The surface in question belongs to an internal head protein. It is made of helical segments and neighbouring loops, rich in aspartate and glutamate, with a few hydrophobic side chains among the acids. The binder designed to cover it was a nanobody.

Target sequence: MKTYEEFITESVKAPKGAFKVRAFTGDAEDFGSLKRNGYSFFNGLGKEIVTHAKRREIAYVVPGKKVDPSDIEDDFDNFGVLTNGKY

Starting nanobody: QVQLVESGGGLVQAGGSLRLSCAASGSTSSFPNNGWYRQAPGKQRELVATISKRGKINYADSVKGRFTISRDNAKNTVYLQMNSLKPEDTAVYYCRHIERYGDTANNYWGQGTQVTVSS

Computed backbone of the complex, before any changes:
Amino acid sequence: MKTYEEFITESVKAPKGAFKVRAFTGDAEDFGSLKRNGYSFFNGLGKEIVTHAKRREIAYVVPGKKVDPSDIEDDFDNFGVLTNGKY
Amino acid sequence: QVQLVESGGGLVQAGGSLRLSCAASGSTSSFPNNGWYRQAPGKQRELVATISKRGKINYADSVKGRFTISRDNAKNTVYLQMNSLKPEDTAVYYCRHIERYGDTANNYWGQGTQVTVSS
């Protein structure tokens, strides 16, 4: 369970343009491919996750400026990003 | 169950071409996501190309401009056209089929097909 401070920080520090990640089912190559295609991953405290070894901590994924918005759903499907369906 | 069979590998001289095929069989209602990966001896498996069910294509930088992924949905078959082959392309090539269900995914892999590029 998140502490009160983590809950408040998560609410305030959600990155602009972030998708809340329900699960990541990709492997290390899928993670690397998403990063090379301009996606960044963050945990629930807003700290960037840079290795696949910490994949269970992923709470958000953020498409960078180079990502075409029309590609996002296909990229998520390709590389194993499951979001809450309301985003 | 989905079964994947790769074919089209072989020995080819540098500068040559090969076309790999990956035929999917079994009980699947769609062909949602496919990819080609390769593994050389003593190296980690690496992504070569992917194609989503909606047609979004991705390539590894090392193969861009030389390799083309394509799909024939009527035949449940994914292809990898490999042109301008280099000795560095030598590897076992695997196709991958991913079906996603809720919070999980089923990954299916073929048996692999050997590609050997001689100098």

Residues are numbered sequentially along each chain, not by an antibody scheme. All structures, and every verdict on whether binding rose, fell or held, came from computation rather than measurement. The starting nanobody had no reliably modelled position on the target and served as the initial running best. Replacements always refer to the binder.

## Variant 1

The replacements p.Asn33His in CDR1 and p.Gly102Val/p.Ala105Asn in CDR3 gave a poorer predicted binder. Neither this variant nor its parent docked convincingly, so no contacts could explain the difference.

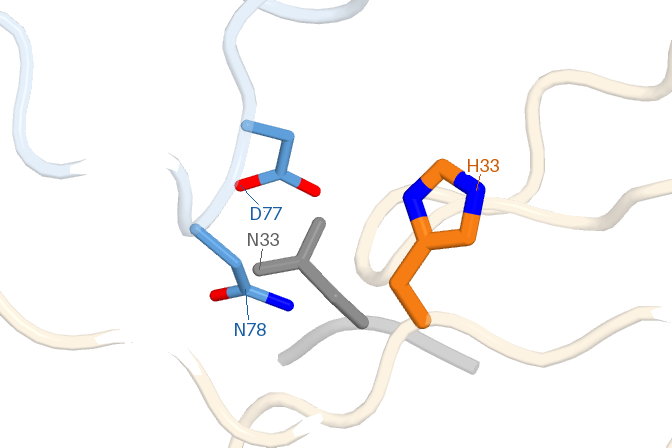
The p.Asn33His site beside target Asp77 and Asn78, with the old side chain gray, the new one orange and target residues blue. Throughout, dashed lines are the polar contacts of just the one model drawn; a bond that most other predictions lack is treated as absent in the text.

## Variant 2

With p.Pro32Tyr/p.Ala105Leu, predicted binding was weaker. The pair put larger side chains into CDR1 and CDR3, but the pose remained uncertain, and neither could be blamed individually.

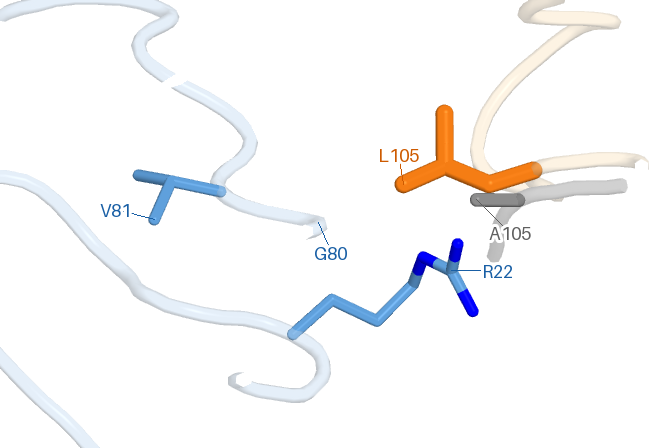
The p.Ala105Leu site with target Arg22, Gly80 and Val81, the old binder laid onto the new pose.

## Variant 3

The combination p.Asn33Ser/p.Thr50Ser/p.Ile98Leu was inferior by the score. These were fairly conservative replacements, one in each CDR, and again there was no dependable interface to interpret.

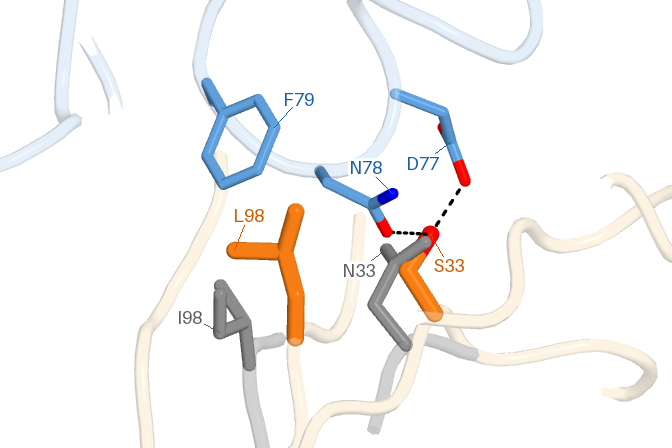
The p.Asn33Ser and p.Ile98Leu sites with target Asp77, Asn78 and Phe79.

## Variant 4

In CDR3, p.Arg96Glu/p.Arg100Glu/p.Gly102Asp was predicted to weaken binding. Trading two positive charges for three negative ones plausibly suited an acidic surface badly, although without a trustworthy pose this was only an inference from charge.

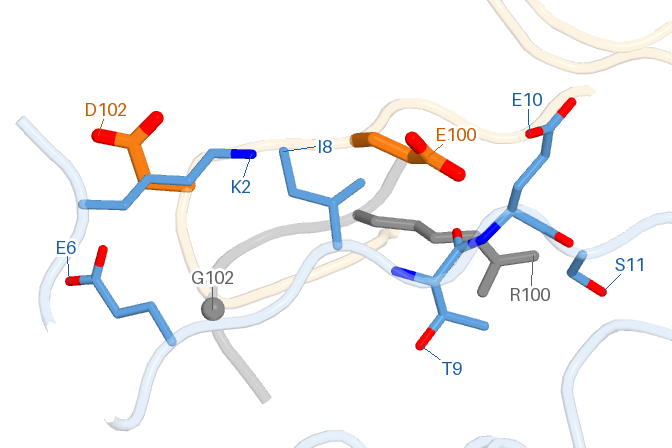
The p.Arg100Glu and p.Gly102Asp sites with target Lys2, Glu6 and Glu10, the old binder laid onto the new pose.

## Variant 5

Predicted binding was reduced by p.Thr50Ile/p.Arg96Val. A hydroxyl in CDR2 and a positive charge in CDR3 gave way to branched hydrocarbons. The unsettled pose offered no explanation, and the starting design remained the running best.

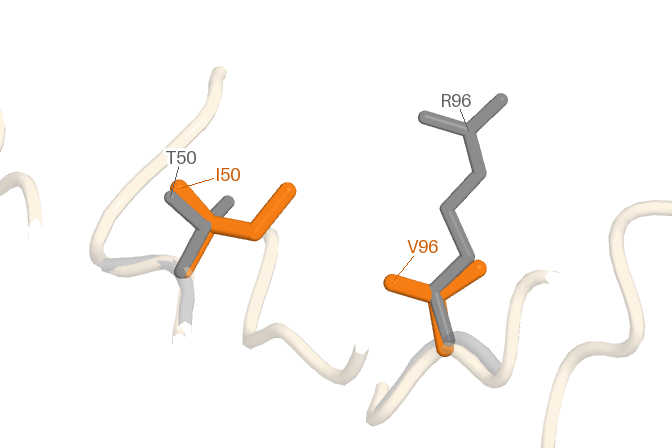
The p.Thr50Ile and p.Arg96Val sites, with the old binder laid onto the new pose and no target residue near enough to draw.

## Variant 6

A single CDR2 replacement, p.Asn58Leu, produced a better predicted binder. The nanobody now had a credible pose, in which Leu58 rested against target Phe79. Leucine can cover an aromatic ring without burying a polar amide, which may have given the binder a hydrophobic foothold among the acids. This became the running best.

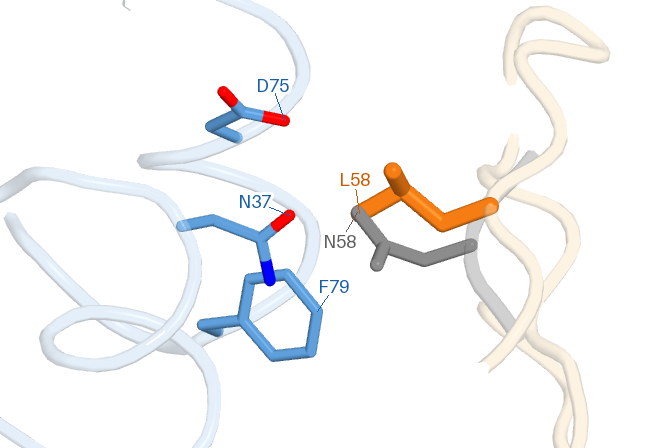
The p.Asn58Leu site with target Asn37, Asp75 and Phe79.

## Variant 7

After p.Ser52Leu/p.Arg100Gly, predicted binding was much weaker. In the running best, Ser52 of CDR2 lay against target Asn78, while Arg100 of CDR3 hydrogen-bonded to target Thr25 and the backbone of Asp77 and Asn78. The variant had no reliable pose. Crowding at position 52, loss of the arginine's bonds, or both could have been responsible.

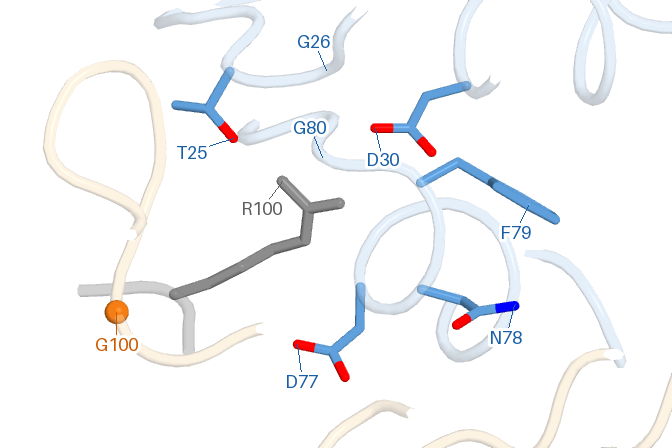
The p.Arg100Gly site with target Thr25, Asp77 and Asn78, the variant laid onto the earlier design's pose.

## Variant 8

The pair p.Arg54His/p.Ala105Tyr was predicted to strengthen binding. In CDR2, Arg54 had lain against target Glu73 and Asp74 and formed a salt bridge with the latter. His54 kept contact with Asp74 and hydrogen-bonded to it. In CDR3, Ala105 had only grazed target Thr25, whereas Tyr105 packed against Asp77, Gly80 and Leu82 and hydrogen-bonded to Asp77 and the Val81 backbone. A broad ring with a hydroxyl seemed well matched to this partly polar patch, though the two replacements were not tested separately here.

Elsewhere, binder Lys53 gained a salt bridge to target Glu73, and binder Arg45 lost one to Glu29. Binder Asn33 met target Asn78, while Arg100 gave up its bond to the Asp77 backbone and settled against Leu82. Both replacements were carried forward.

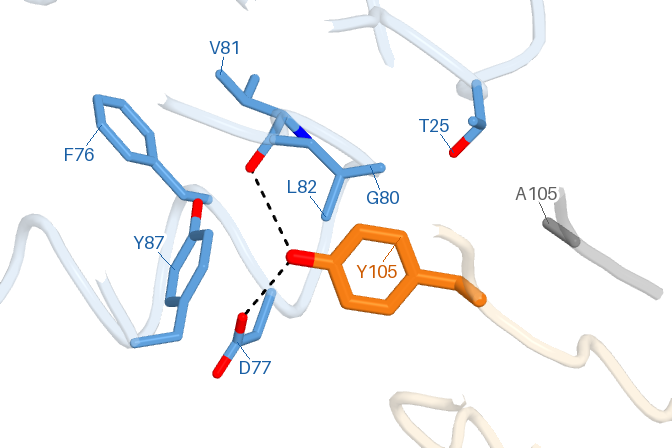
The p.Ala105Tyr site with target Asp77, Gly80, Val81 and Leu82.

## Variant 9

With p.His54Lys/p.Arg100Ser, the design was a far poorer predicted binder. Lys54 still touched target Asp74 but exchanged the histidine's hydrogen bond for a salt bridge to Glu73. Ser100 lost the arginine's packing against target Leu82 and scarcely reached Asp77. Binder Tyr37 and Tyr105 also lost packing against target Glu29 and Asp77, respectively. The new salt bridge was evidently not enough, and the long, positive side chain at position 100 may have been missed.

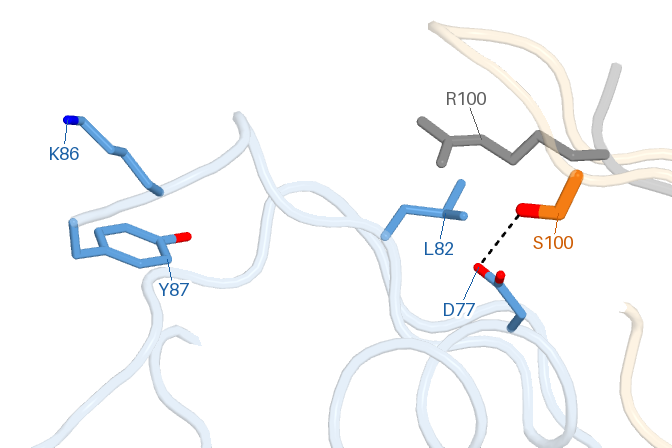
The p.Arg100Ser site with target Asp77, Leu82, Lys86 and Tyr87.

## Variant 10

Predicted binding was sharply reduced by p.Ser52His/p.Thr104Leu. Ser52 had been nestled against target Asp74 and hydrogen-bonded to it, while Thr104 in CDR3 only brushed Thr25 and Leu82. The variant no longer docked convincingly. The serine was the likelier loss, since its close polar contact may have left no room for a ring.

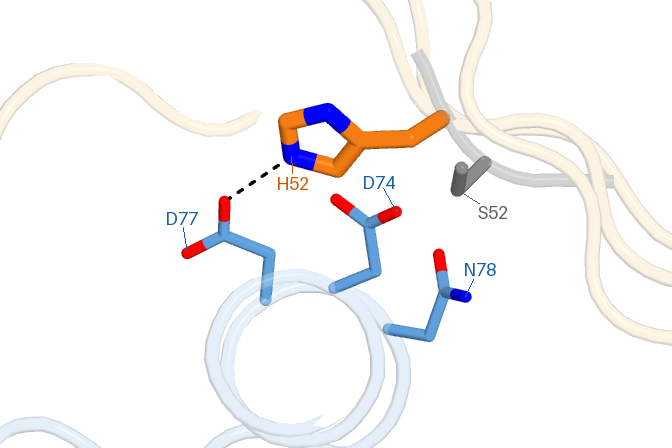
The p.Ser52His site with target Asp74, Asp77 and Asn78.

## Variant 11

The triple replacement p.Phe31Asn/p.Gly102Pro/p.Thr104Tyr was superior by the score. Position 31 in CDR1 made no lasting target contact before or after, and Tyr104 only skimmed target Leu82. Unlike the glycine, Pro102 formed a hydrogen bond through its backbone to target Arg22. Binder Tyr105 added packing against target Val81 and a bond to the Phe76 backbone, although Asn33 stopped packing against Asn78. Proline may have stiffened CDR3 in a useful shape, but the gain belonged to all three together, and all entered the running best.

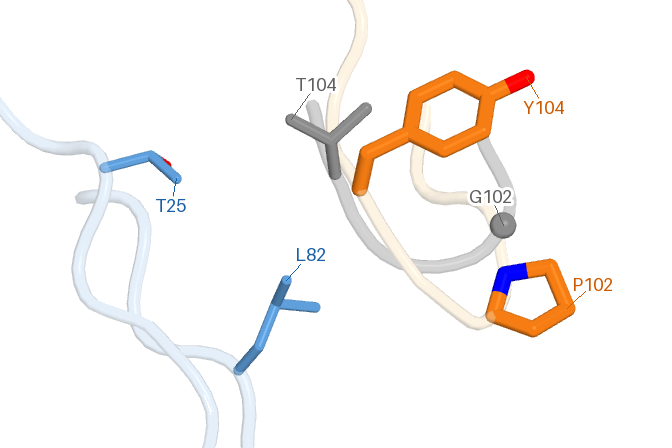
The p.Gly102Pro and p.Thr104Tyr sites with target Thr25 and Leu82.

## Variant 12

With p.Ile57Thr in CDR2, predicted binding was essentially unchanged. Neither side chain held a steady contact with the target. The neighbouring Leu58 picked up packing against target Asn37, to no clear benefit, and the running best stayed as it was.

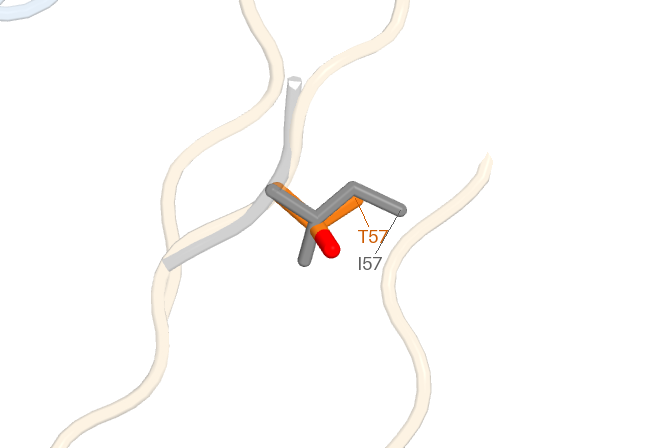
The p.Ile57Thr site, with no target residue near enough to draw.

## Variant 13

Restoring two starting residues with p.Pro102Gly/p.Tyr105Ala was predicted to weaken binding greatly. Gly102 lacked the backbone bond to target Arg22, and Ala105 kept only a faint touch on Leu82 in place of the tyrosine's packing and hydrogen bonds. Binder Asn33 also lost its bond to the target Asp74 backbone, and Thr50 its packing against Asn78. Weakening the CDR3 contacts thus appeared to loosen the other loops.

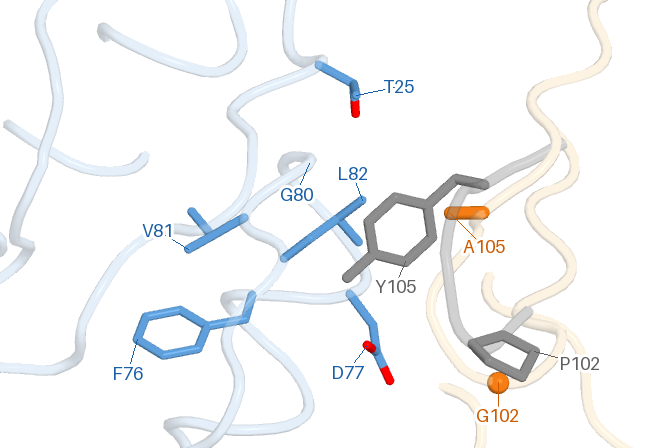
The p.Pro102Gly and p.Tyr105Ala sites with target Phe76, Asp77, Gly80, Val81 and Leu82.

## Variant 14

Predicted binding was improved by p.Pro32Tyr/p.Ile57Thr. Neither position engaged the target steadily before or after. Binder Leu58 gained packing against target Asn37, but that had also happened with Thr57 alone, so the contacts did not explain the result. The comparison pointed to Tyr32, alone or together with Thr57, perhaps through the shape of CDR1. Tyr32 had been part of a poorer design in variant 2, with a different partner and background. Both replacements were kept.

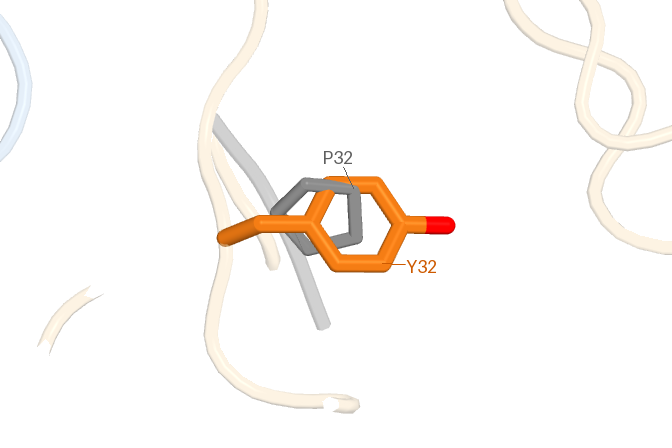
The p.Pro32Tyr site, with no target residue near enough to draw.

## Variant 15

The set p.Ser52Gln/p.Tyr101Arg/p.Pro102Ala gave a much poorer predicted binder, with no dependable pose. Ser52 had been bonded to target Asp74, while in CDR3 Tyr101 had lightly touched Leu82 and the Pro102 backbone had bonded to Arg22. Leucine, histidine and glutamine at position 52 had now each accompanied a lost pose. That suggested a tight space, although none was tried alone.

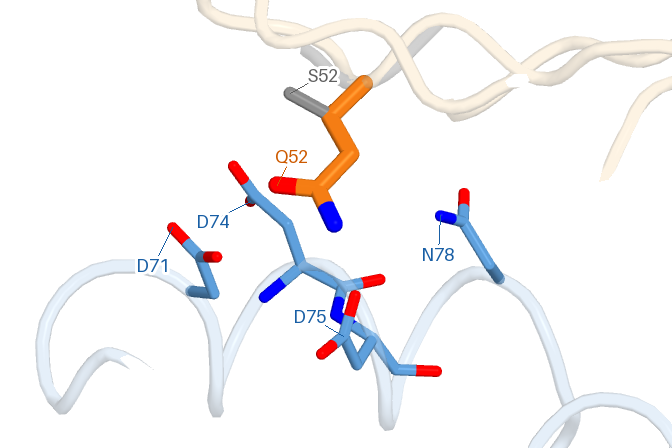
The p.Ser52Gln site with target Asp71, Asp74, Asp75 and Asn78, the variant laid onto the earlier design's pose.

## Variant 16

On its own, p.Tyr105Pro made predicted binding far weaker. Proline still packed against target Leu82 but lost the tyrosine's hydrogen bonds and its contact with Asp77, Gly80 and Val81. Binder Thr50 let go of target Asn78, and Tyr37 of Glu29, though Asn33 regained packing against Asn78. This isolated the importance of position 105, where proline probably lacked the necessary reach and polarity and may also have bent the loop.

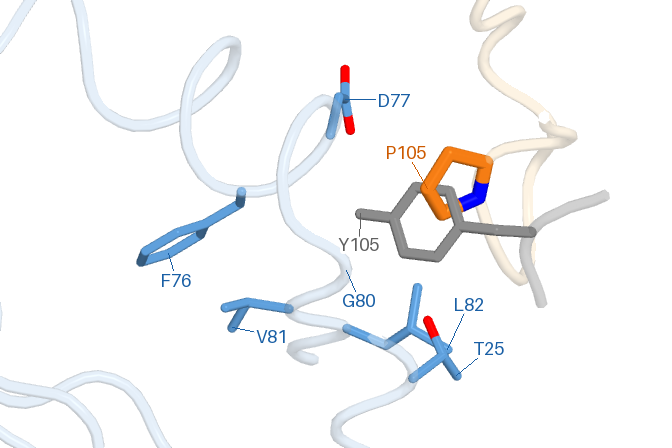
The p.Tyr105Pro site with target Phe76, Asp77, Gly80, Val81 and Leu82.

## Variant 17

The combination p.Leu58Ile/p.Asp103Val/p.Tyr105Trp was markedly inferior by the score. No credible pose remained after it altered Leu58's packing on target Asn37 and Phe79, Asp103's salt bridge to Arg22, and Tyr105's network. Isoleucine branches closer to the backbone than leucine, valine has no charge, and tryptophan is bulkier than tyrosine and lacks its hydroxyl. Any of these could have mattered.

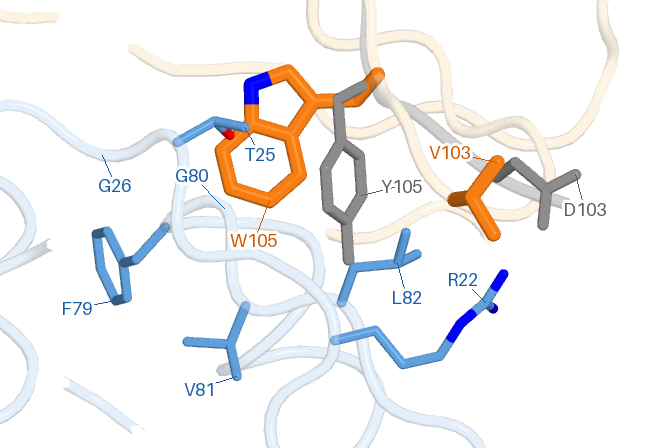
The p.Asp103Val and p.Tyr105Trp sites with target Arg22, Gly80, Val81 and Leu82, the variant laid onto the earlier design's pose.

## Variant 18

Predicted binding was greatly reduced by p.Ile98Asn in CDR3. Ile98 had packed against target Asn78, and this one replacement left the pose uncertain. Although its partner was polar, the position seemed to need a well-fitting hydrophobic side chain, perhaps also to support the loop.

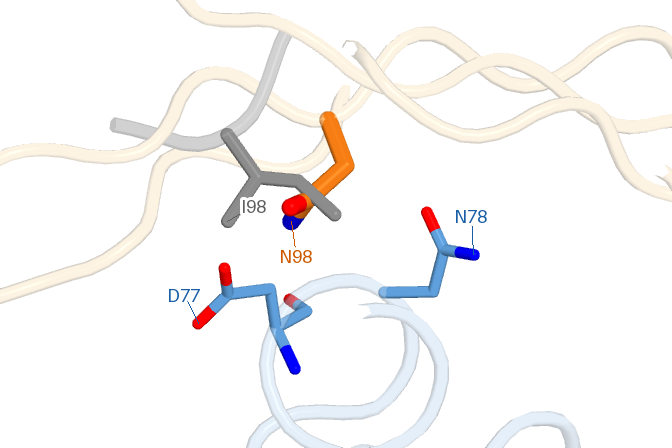
The p.Ile98Asn site with target Asp77 and Asn78.

## Variant 19

The pair p.Tyr104Gly/p.Tyr105Leu was predicted to weaken binding severely. Tyr104 had hardly touched the target, whereas Tyr105 had made extensive contacts, and the variant could not be placed reliably. Leucine could not supply the tyrosine's side-chain hydrogen bonds, and glycine may have made CDR3 more flexible.

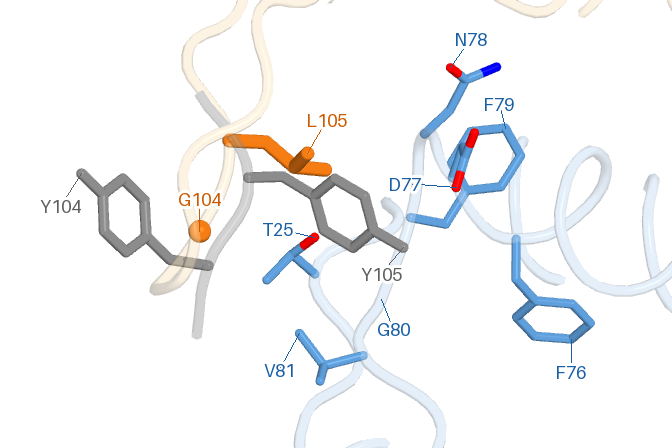
The p.Tyr104Gly and p.Tyr105Leu sites with target Phe76, Asp77, Gly80 and Val81, the main residues drawn.

## What the target wants

The overall best was variant 14, a far better predicted binder than the start, with a confidently modelled interface. It carried p.Phe31Asn/p.Pro32Tyr/p.Arg54His/p.Ile57Thr/p.Asn58Leu/p.Gly102Pro/p.Thr104Tyr/p.Ala105Tyr.

Final nanobody: QVQLVESGGGLVQAGGSLRLSCAASGSTSSNYNNGWYRQAPGKQRELVATISKHGKTLYADSVKGRFTISRDNAKNTVYLQMNSLKPEDTAVYYCRHIERYPDYYNNYWGQGTQVTVSS

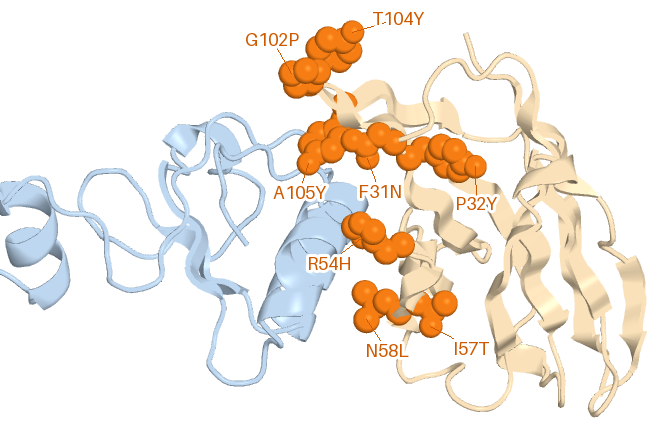
The whole final complex, with the target pale blue, the binder pale orange and side chains that differ from the start as orange spheres.

The predictions favored close packing on the target stretch from Asp77 to Leu82. Single replacements gave the firmest evidence, supporting leucine at binder position 58 against Phe79, isoleucine at 98 against Asn78, and tyrosine at 105 for both packing and hydrogen bonding. Binder Asn33 and Thr50 also hydrogen-bonded to target Asn78, while framework Tyr37 and Leu47 lay against Glu29.

Around that core, the models favored complementary charge and polar groups. Binder Arg45 paired with target Asp27, Lys53 with Glu73 and Asp77, Lys56 with Asp71, Arg96 with Asp30, and Arg100 with Asp77. Binder Ser52 and His54 hydrogen-bonded to target Asp74. The target's positive Arg22 was met by binder Asp103 and the backbone of Pro102.

The predictions argued against asparagine at binder position 98 and against giving up Tyr105. Less directly, because other replacements came along, they also disfavored enlarging Ser52, removing Arg96 or Arg100, and undoing the Pro102 and Asp103 pair.